Design review of an antibody Fv against a mycobacterial DUF732 protein

The surface this antibody covers is largely helical, with leucines and aromatic side chains lying among serines and charged residues. It belongs to a DUF732 domain-containing protein from Mycobacteriaceae. The structures and binding effects described here are model predictions, and experiments might show something different.

Target sequence: MTSSVAPQDPGVGSVGQPNTDTLATTDEQREFLAALTKAGVHPSSELMALSIGSYICQAHGAGQSDQAVRDFVLPLIRGDLRDAQPDVAATAMTNQVDAVTSAYMRIATDRLC

Starting Fv: VH: DVQLQESGPSLVKPSQTLSLTCSVTGDSVTSNIWSWIRKFPGNRLEYMGYVFLYGAVTYNPSLKSRISITRDTSKNQYYLDLNSVTTEDTATYYCANLPGGYWGQGTLVTVSA VL: DIVLTQSPATLSVTPGNSVSLSCRASQSIGSYLHWYQQKSHESPRLLIKATSERLSGIPSRFSGSGSGTDFTLSINSVETEDFGMYFCQQGYNFPFTFGGGTKLEIK

Folding the sequences together gives this model.
Amino acid sequence: MTSSVAPQDPGVGSVGQPNTDTLATTDEQREFLAALTKAGVHPSSELMALSIGSYICQAHGAGQSDQAVRDFVLPLIRGDLRDAQPDVAATAMTNQVDAVTSAYMRIATDRLC
Amino acid sequence: DVQLQESGPSLVKPSQTLSLTCSVTGDSVTSNIWSWIRKFPGNRLEYMGYVFLYGAVTYNPSLKSRISITRDTSKNQYYLDLNSVTTEDTATYYCANLPGGYWGQGTLVTVSA
Amino acid sequence: DIVLTQSPATLSVTPGNSVSLSCRASQSIGSYLHWYQQKSHESPRLLIKATSERLSGIPSRFSGSGSGTDFTLSINSVETEDFGMYFCQQGYNFPFTFGGGTKLEIK
């Protein structure tokens, strides 16, 4: 078992990183994705959502503060929401980005970390 | 500490694919978000794209049909492929982390017949 | 894309004097503005992130300020090792764009 399989992405299935929709997911990852949907968060892809969630967990594990992690992921989340909702007004998007970022932080901490 | 090193050809012919490797030491390619940035003659910098922890990618829309960023976690490397190059792709190519605290030394790639 | 306009293009200064470099964004980017230094034949070096947060190892003579669309990098008492190119970069929306640079050179 070298480059073909799961160990390179222990929270995710095999090395199939290029394809978003065929990614094998763990029960924790499925619960994370489901919790995001329940909270009204609609990322552009499941792979993007898992990437953001995993980054949050790794940054916290490396000792970064909640605020530092939040400041890092917020622009990434902003871009993702804009891609998913191109017709939303800038003012509404600003408020939505803050709420969505908070949901990512909370749900990742609860379900992935 | 973390070090990045670009490698690949310094001369590529028009219409070919430019392929570069970034070797990462001091950190895992799975524990950060890694990017490709290029600097054209005349000091213009362009953010080309980046790859997330699970292989999700974000590409600059100006390059989206020509660019591929991939990684090999067993070698701790990530890659740039830019197909159908023209002389306008002549630039110094850098690998870097997001948000930009670590950069490779850069490699000049000239596209010329 | 968010356009960053840096001015002046070239700034000549005698070592020991202080300078300010300007970066203007085409739309509000909050405080998501970063400053890089690049000397000849070297890679960019991140100096300041998020408008005013100096990275570890960066001398205190470098400081950043601003918000929204107008940002400034200040260098108090310029030293000979400070000469080179300075770039701003916005981290607000991808693609994360760069300014055209300001060349700081000896007068």
């Amino acid at each position: 078992m070298t480059s073909s399989v799961a160990p390179q992405d222990p929270g995710v299935g095999s090395v199939g990183q290029p394809n978003t929709d065929t990614l094998a997911t763990t029960d924790e990852q499925r619960e994370f994705l489901a919790a995001l949907t329940k909270a009204g968060v609609h990322p552009s892809s499941e792979l993007m959502a898992l990437s953001i969630g995993s980054y949050i967990c790794q940054a916290h594990g490396a000792g970064q503060s909640d605020q530092a992690v939040r400041d890092f992921v917020l622009p990434l989340i902003r871009g993702d929401l804009r891609d998913a909702q191109p017709d939303v007004a800038a003012t509404a998007m600003t408020n939505q980005v803050d709420a969505v970022t908070s949901a990512y932080m909370r749900i990742a901490t609860d379900r992935l970390c | 500490d973390v070090q990045l090193q670009e490698s690949g050809p310094s001369l590529v012919k028009p219409s070919q694919t430019l392929s570069l490797t970034c070797s990462v030491t001091g950190d895992s390619v799975t524990s950060n978000i890694w990017s490709w940035i290029r600097k054209f003659p005349g000091n213009r910098l362009e953010y080309m794209g980046y790859v997330f922890l699970y292989g999700a990618v974000t590409y600059n829309p100006s390059l989206k049909s020509r660019i591929s960023i991939t990684r090999d976690t067993s070698k701790n490397q990530y890659y740039l492929d830019l197909n159908s190059v023209t002389t306008e792709d002549t630039a110094t190519y850098y690998c870097a982390n997001l948000p930009g605290g670590y950069w490779g030394q850069g490699t000049l790639v000239t596209v010329s017949a | 894309d968010i356009v960053l306009t840096q001015s002046p293009a070239t700034l000549s200064v005698t070592p020991g004097n202080s300078v300010s470099l300007s970066c203007r964004a085409s739309q509000s980017i909050g405080s998501y503005l970063h400053w890089y230094q690049q000397k000849s034949h070297e890679s960019p070096r991140l100096l300041i992130k998020a408008t005013s947060e100096r990275l570890s190892g960066i001398p205190s003579r470098f400081s950043g300020s601003g918000s929204g669309t107008d940002f400034t990098l200040s260098i108090n008492s310029v030293e000979t090792e400070d000469f080179g190119m300075y770039f701003c970069q916005q981290g607000y929306n991808f693609p994360f764009t760069f300014g055209g640079g300001t060349k700081l050179e000896i007068k």

Heavy-chain residues carry the prefix H:, light-chain residues carry L:, and target residues have none. Numbering is sequential along each chain and follows no antibody scheme.

In the starting design, the second heavy-chain loop, CDR-H2, covers the stretch from Leu47 to Tyr55 and reaches Leu76. CDR-H1 and CDR-H3 meet Phe72, while the light chain lies against Pro75, Leu76 and Arg78. Each round is compared with the working design, the best one up to that point.

Round 1. The mutation is H:isoleucine 33 to leucine, in CDR-H1, where isoleucine packs against Phe72. The variant is predicted to bind more tightly and becomes the working design. Leucine reaches both Phe72 and Leu76. As the pose shifts, H:Phe52 gains Ile52, Tyr55 and Phe72 while leaving Met48, and H:Leu98 and L:Phe96 lose contacts. Moving the side-chain branch outward probably lets the two hydrophobic surfaces fit more closely.

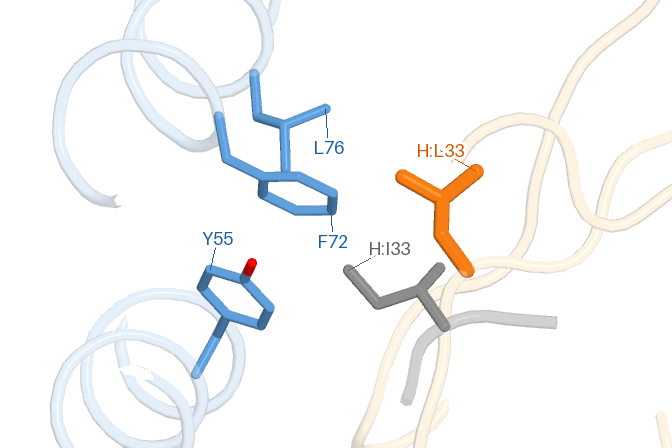
H:isoleucine 33 to leucine near Tyr55, Phe72 and Leu76, with the old side chain gray, the new one orange and target residues blue. These views use one predicted model apiece and draw its polar contacts as dashes; the text counts only contacts that most of the models share.

Round 2. H:leucine 53 to glutamine, in CDR-H2, is paired with L:asparagine 93 to tryptophan, in CDR-L3. The leucine rests on Ser51, Ser54 and Tyr55, and the asparagine contacts Arg78 and hydrogen-bonds to Arg82. The pair scores below the working design and is dropped. Glutamine trades the packing for a hydrogen bond to the Ser51 backbone. Tryptophan spreads over Arg78, Arg82, Ala90 and Met93 but loses the hydrogen bond. H:Phe52 also slips off Tyr55 and Phe72. Either mutation could be responsible.

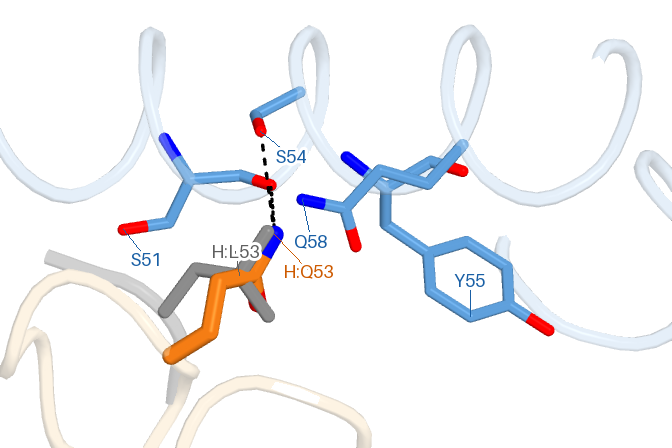
H:leucine 53 to glutamine, shown with Ser51, Ser54, Tyr55 and Gln58.

Round 3. H:glycine 55 to arginine changes a CDR-H2 residue that only grazes Asp9 and Leu47. The result is far inferior by the score, so glycine stays. Arginine forms a salt bridge with Asp21, and the pose moves. The contacts do not explain the loss, but the loop may need a backbone shape that glycine adopts most easily.

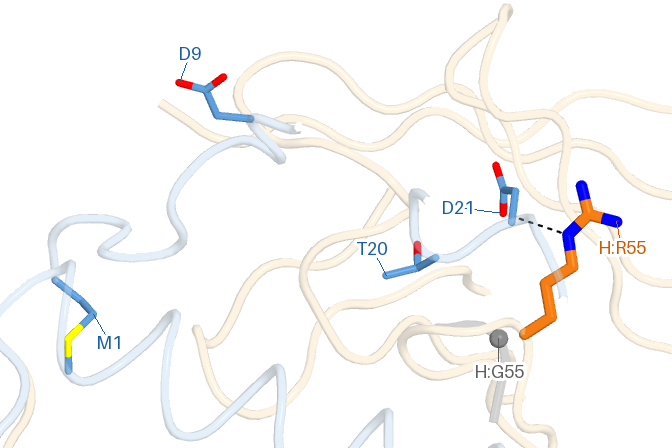
H:glycine 55 to arginine, shown with Met1, Asp9, Thr20 and Asp21.

Round 4. The mutation is H:tyrosine 54 to asparagine. This CDR-H2 tyrosine lies across Leu47, Leu50, Ser51 and Ser54, and hydrogen-bonds to Gln29 and, through its backbone, to Ser51. The variant scores far below the working design and is discarded. It cannot be placed on the target with confidence, so its contacts are unknown. A short, polar amide is plausibly a poor cover for this partly hydrophobic patch.

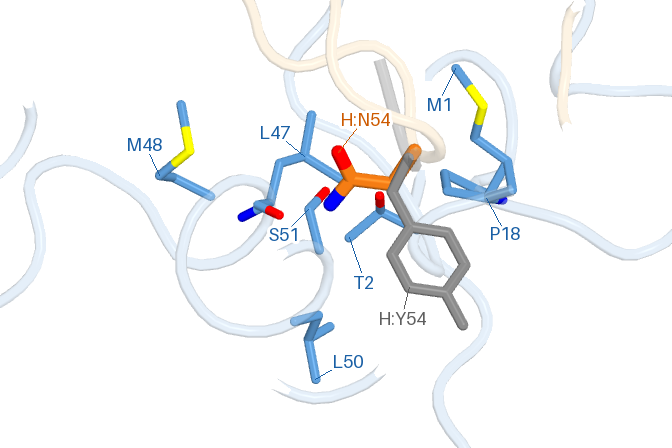
H:tyrosine 54 to asparagine, laid onto the earlier design's pose, with Leu47, Met48, Leu50 and Ser51.

Round 5. H:proline 99 to histidine, in CDR-H3, comes with L:asparagine 93 to threonine. The proline sits against Phe72, and the asparagine touches Arg78 and hydrogen-bonds to Arg82. Together they are superior by the score, and both enter the working design. The pose shifts, but each new residue keeps its predecessor's partners. Histidine may pair well with the Phe72 ring, or threonine may hold its hydroxyl favorably for Arg82, though neither mutation can be credited alone.

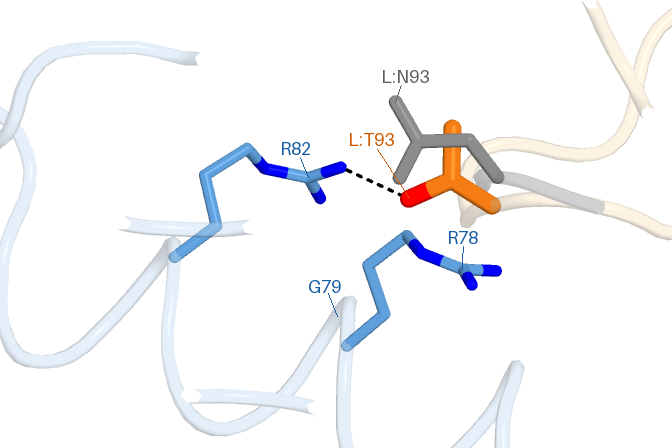
L:asparagine 93 to threonine, shown with Arg78, Gly79 and Arg82.

Round 6. L:proline 95 to alanine alters a CDR-L3 residue in only faint contact with Arg82. The variant is predicted to bind more weakly, and proline is retained. Alanine has no stable contact with the target, and the pose shifts. With so little direct contact lost, the likelier cost is the proline ring's restraint on the loop.

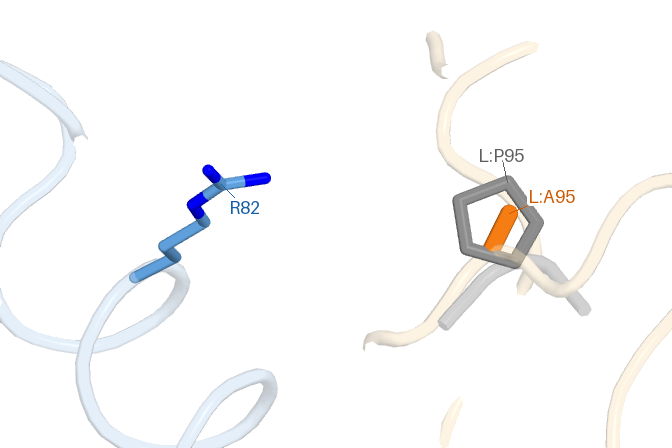
L:proline 95 to alanine, shown with Arg82.

Round 7. Two CDR-L3 mutations come together: L:tyrosine 92 to leucine and L:phenylalanine 94 to leucine. The tyrosine packs against Arg78, and the two residues make backbone hydrogen bonds to Arg78 and Arg82, respectively. The pair is far inferior by the score and is set aside. L:Leu92 still touches Arg78 but loses the hydrogen bond, while L:Leu94 keeps its bond and adds Leu76. In the shifted pose, H:Tyr50 leaves Leu76, and H:Phe52 exchanges Ile52 and Tyr55 for Met48. This disturbance of the heavy chain may contribute, but the two mutations' effects cannot be separated.

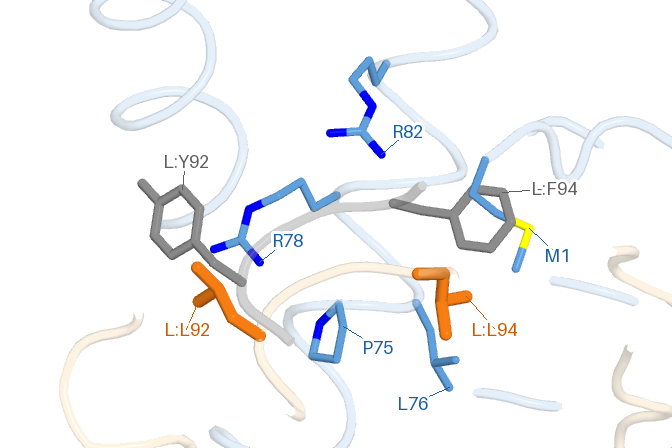
L:tyrosine 92 to leucine and L:phenylalanine 94 to leucine, shown with Pro75, Leu76, Arg78 and Arg82.

Round 8. L:tyrosine 32 to phenylalanine removes a hydroxyl in CDR-L1, where tyrosine hydrogen-bonds to Asp71 and lies against both Asp71 and Pro75. The score is about level, and the working design keeps tyrosine. Phenylalanine preserves the packing without the hydrogen bond, which suggests that the bond adds little over what water could give Asp71.

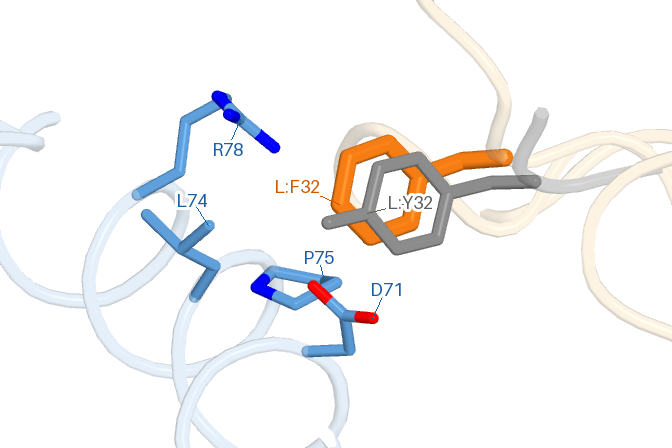
L:tyrosine 32 to phenylalanine, shown with Asp71, Leu74, Pro75 and Arg78.

Round 9. The mutation is L:phenylalanine 94 to threonine, at a residue whose only steady contact is its backbone hydrogen bond to Arg82. This variant scores above the working design and replaces it. Threonine keeps the bond and packs against Met1. With the shift in pose, the H:Ser31 backbone hydrogen-bonds to Gln58 and H:Tyr50 reaches Met48, although L:Tyr32 leaves Pro75. Exchanging an unengaged ring for a compact side chain may let the whole Fv settle better.

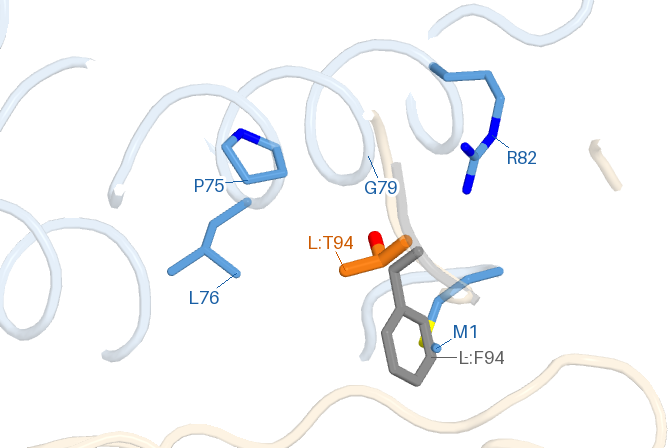
L:phenylalanine 94 to threonine, shown with Met1, Pro75, Leu76, Gly79 and Arg82.

Round 10. L:proline 95 to glycine replaces a residue that now rests against Met1. Predicted binding is weaker, so the mutation is not kept. Glycine makes no lasting contact, though neighboring L:Thr94 gains Leu76, Gly79 and a backbone hydrogen bond with Pro75. As with alanine, a looser loop is the probable cost, and the added contacts do not repay it.

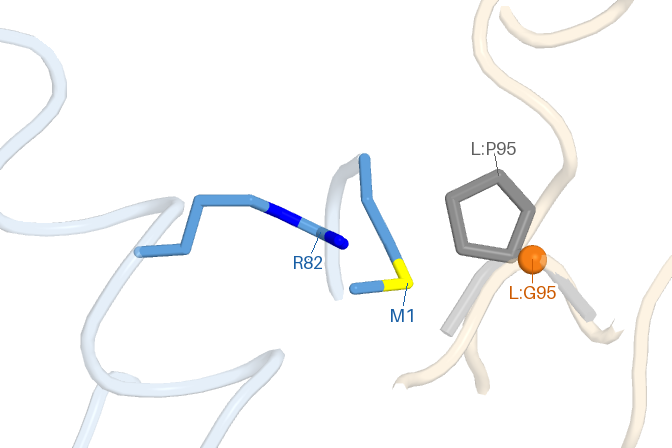
L:proline 95 to glycine, shown with Met1 and Arg82.

Round 11. H:threonine 58 to glycine, in CDR-H2, accompanies L:threonine 94 to valine. Both threonines touch Met1, and L:Thr94 also makes the backbone bond to Arg82. The variant scores about the same and is not adopted. Both Met1 contacts disappear, as do those of H:Leu33 with Phe72 and H:Tyr54 with Gln29. Valine keeps the Arg82 bond and adds a backbone bond with Pro75. The threonine hydroxyl at L:94 may be dispensable, although the two mutations could be offsetting each other.

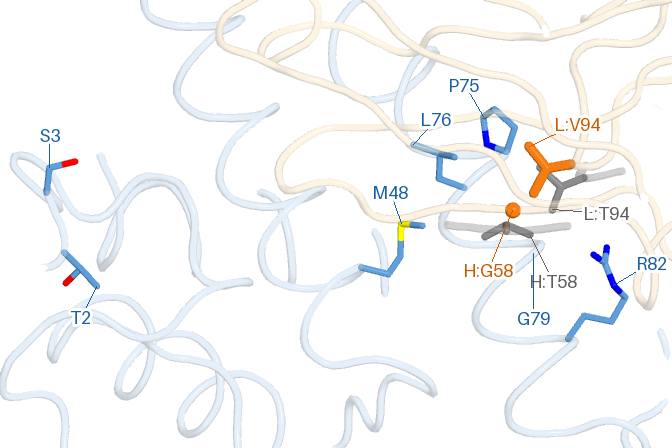
L:threonine 94 to valine and H:threonine 58 to glycine, shown with Met48, Pro75, Leu76, Gly79 and Arg82.

Round 12. H:tyrosine 54 to leucine removes the ring that covers Leu47, Leu50, Ser51 and Ser54, along with its hydrogen bonds to Gln29 and Ser54. Predicted binding is essentially unchanged, and tyrosine remains. Leucine retains only the packing on Leu50 and Ser51 and the backbone bond to Ser51. That seems to be enough, and since leucine is close to asparagine in size, its nonpolar surface probably accounts for the contrast with round 4.

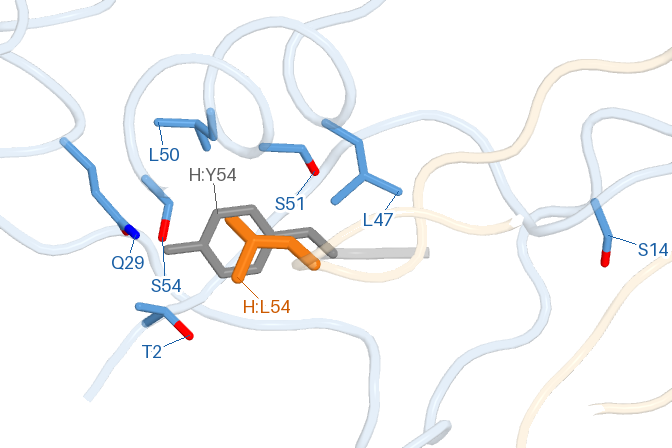
H:tyrosine 54 to leucine, shown with Gln29, Leu47, Leu50, Ser51 and Ser54.

Round 13. The mutation is H:phenylalanine 52 to leucine, at the CDR-H2 ring that contacts Ser51, Ile52, Tyr55, Phe72 and Leu76. It is inferior by the score and is left behind. Leucine reaches only Ser51, and the heavy chain loses the Gln58 and Met48 contacts gained in round 9. Hydrophobicity alone appears insufficient here, where a broad ring spans two helical stretches.

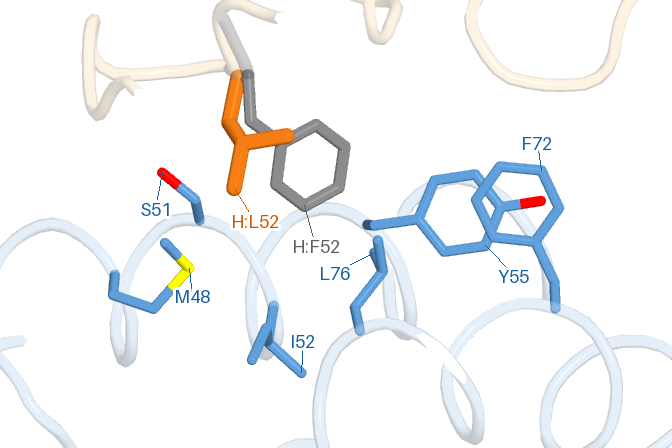
H:phenylalanine 52 to leucine, shown with Met48, Ser51, Ile52, Tyr55, Phe72 and Leu76.

Round 14. H:tyrosine 54 to histidine puts a smaller, more polar ring where tyrosine covers the Leu47 to Ser54 patch and bonds to Gln29. The variant scores on a par with the working design, which stays as it is. Histidine packs against Leu50, Ser51 and Ser54 and hydrogen-bonds to Ser54. Tyrosine, leucine and histidine all contact Leu50 and Ser51, so covering that pair seems to matter more than any one hydrogen bond.

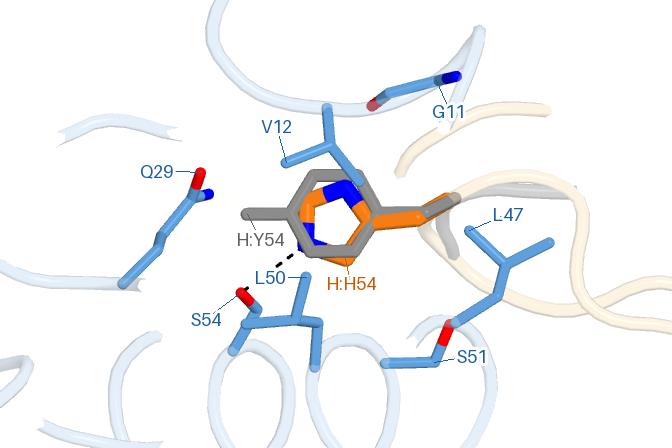
H:tyrosine 54 to histidine, shown with Gln29, Leu47, Leu50, Ser51 and Ser54.

Round 15. H:tyrosine 59 to phenylalanine changes a CDR-H2 residue that just brushes Met1, Thr2 and Ser4. The score hardly moves, and the mutation is not carried forward. Phenylalanine has no consistent target contact, as fits a peripheral position with little to lose.

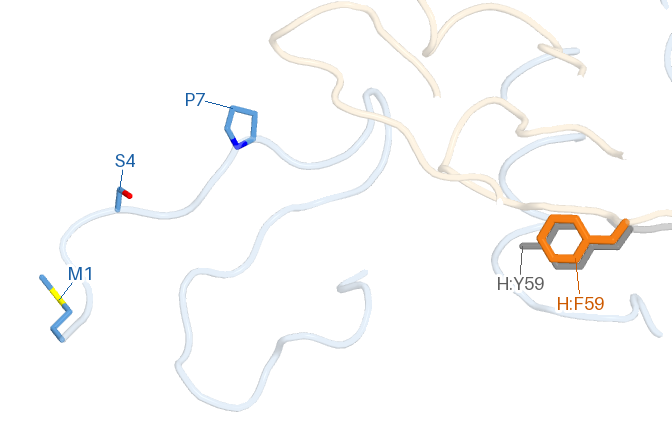
H:tyrosine 59 to phenylalanine, shown with Met1, Ser4 and Pro7.

The best design overall is the one from round 9, carrying H:Leu33, H:His99, L:Thr93 and L:Thr94. It scores far above the starting Fv, and its interface is predicted with confidence.

Final Fv: VH: DVQLQESGPSLVKPSQTLSLTCSVTGDSVTSNLWSWIRKFPGNRLEYMGYVFLYGAVTYNPSLKSRISITRDTSKNQYYLDLNSVTTEDTATYYCANLHGGYWGQGTLVTVSA VL: DIVLTQSPATLSVTPGNSVSLSCRASQSIGSYLHWYQQKSHESPRLLIKATSERLSGIPSRFSGSGSGTDFTLSINSVETEDFGMYFCQQGYTTPFTFGGGTKLEIK

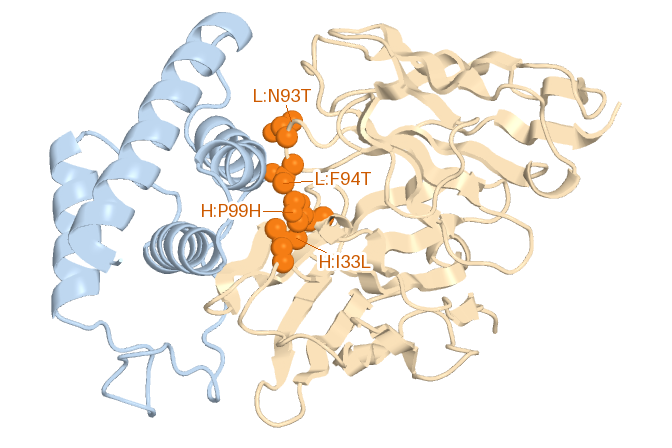
The whole final complex, with the target pale blue, the binder pale orange and side chains that differ from the start as orange spheres.

Against this target, the predictions favor close packing on the hydrophobic patch formed by Ile52, Tyr55, Phe72 and Leu76. That means an aromatic ring at H:52 and leucine at H:33, with H:His99 and H:Leu53 alongside, although those two are tested only in paired mutations. H:54 needs a ring or a nonpolar side chain over Leu50 and Ser51, with tyrosine, leucine and histidine about equal. At Arg78 and Arg82, the favored arrangement is a CDR-L3 that keeps its hydrogen bonds, with tyrosine at L:92, threonine at L:93, a compact residue at L:94 and proline at L:95. The hydroxyls of L:Tyr32 and H:Tyr59 appear optional.

The predictions argue against asparagine at H:54, arginine in place of H:Gly55, a smaller side chain at H:52 and a more flexible residue at L:95. They also disfavor the paired leucines at L:92 and L:94, and the combination of H:Gln53 with L:Trp93. A new salt bridge or extra peripheral contact is not expected to help if it comes at the cost of loop shape or central packing.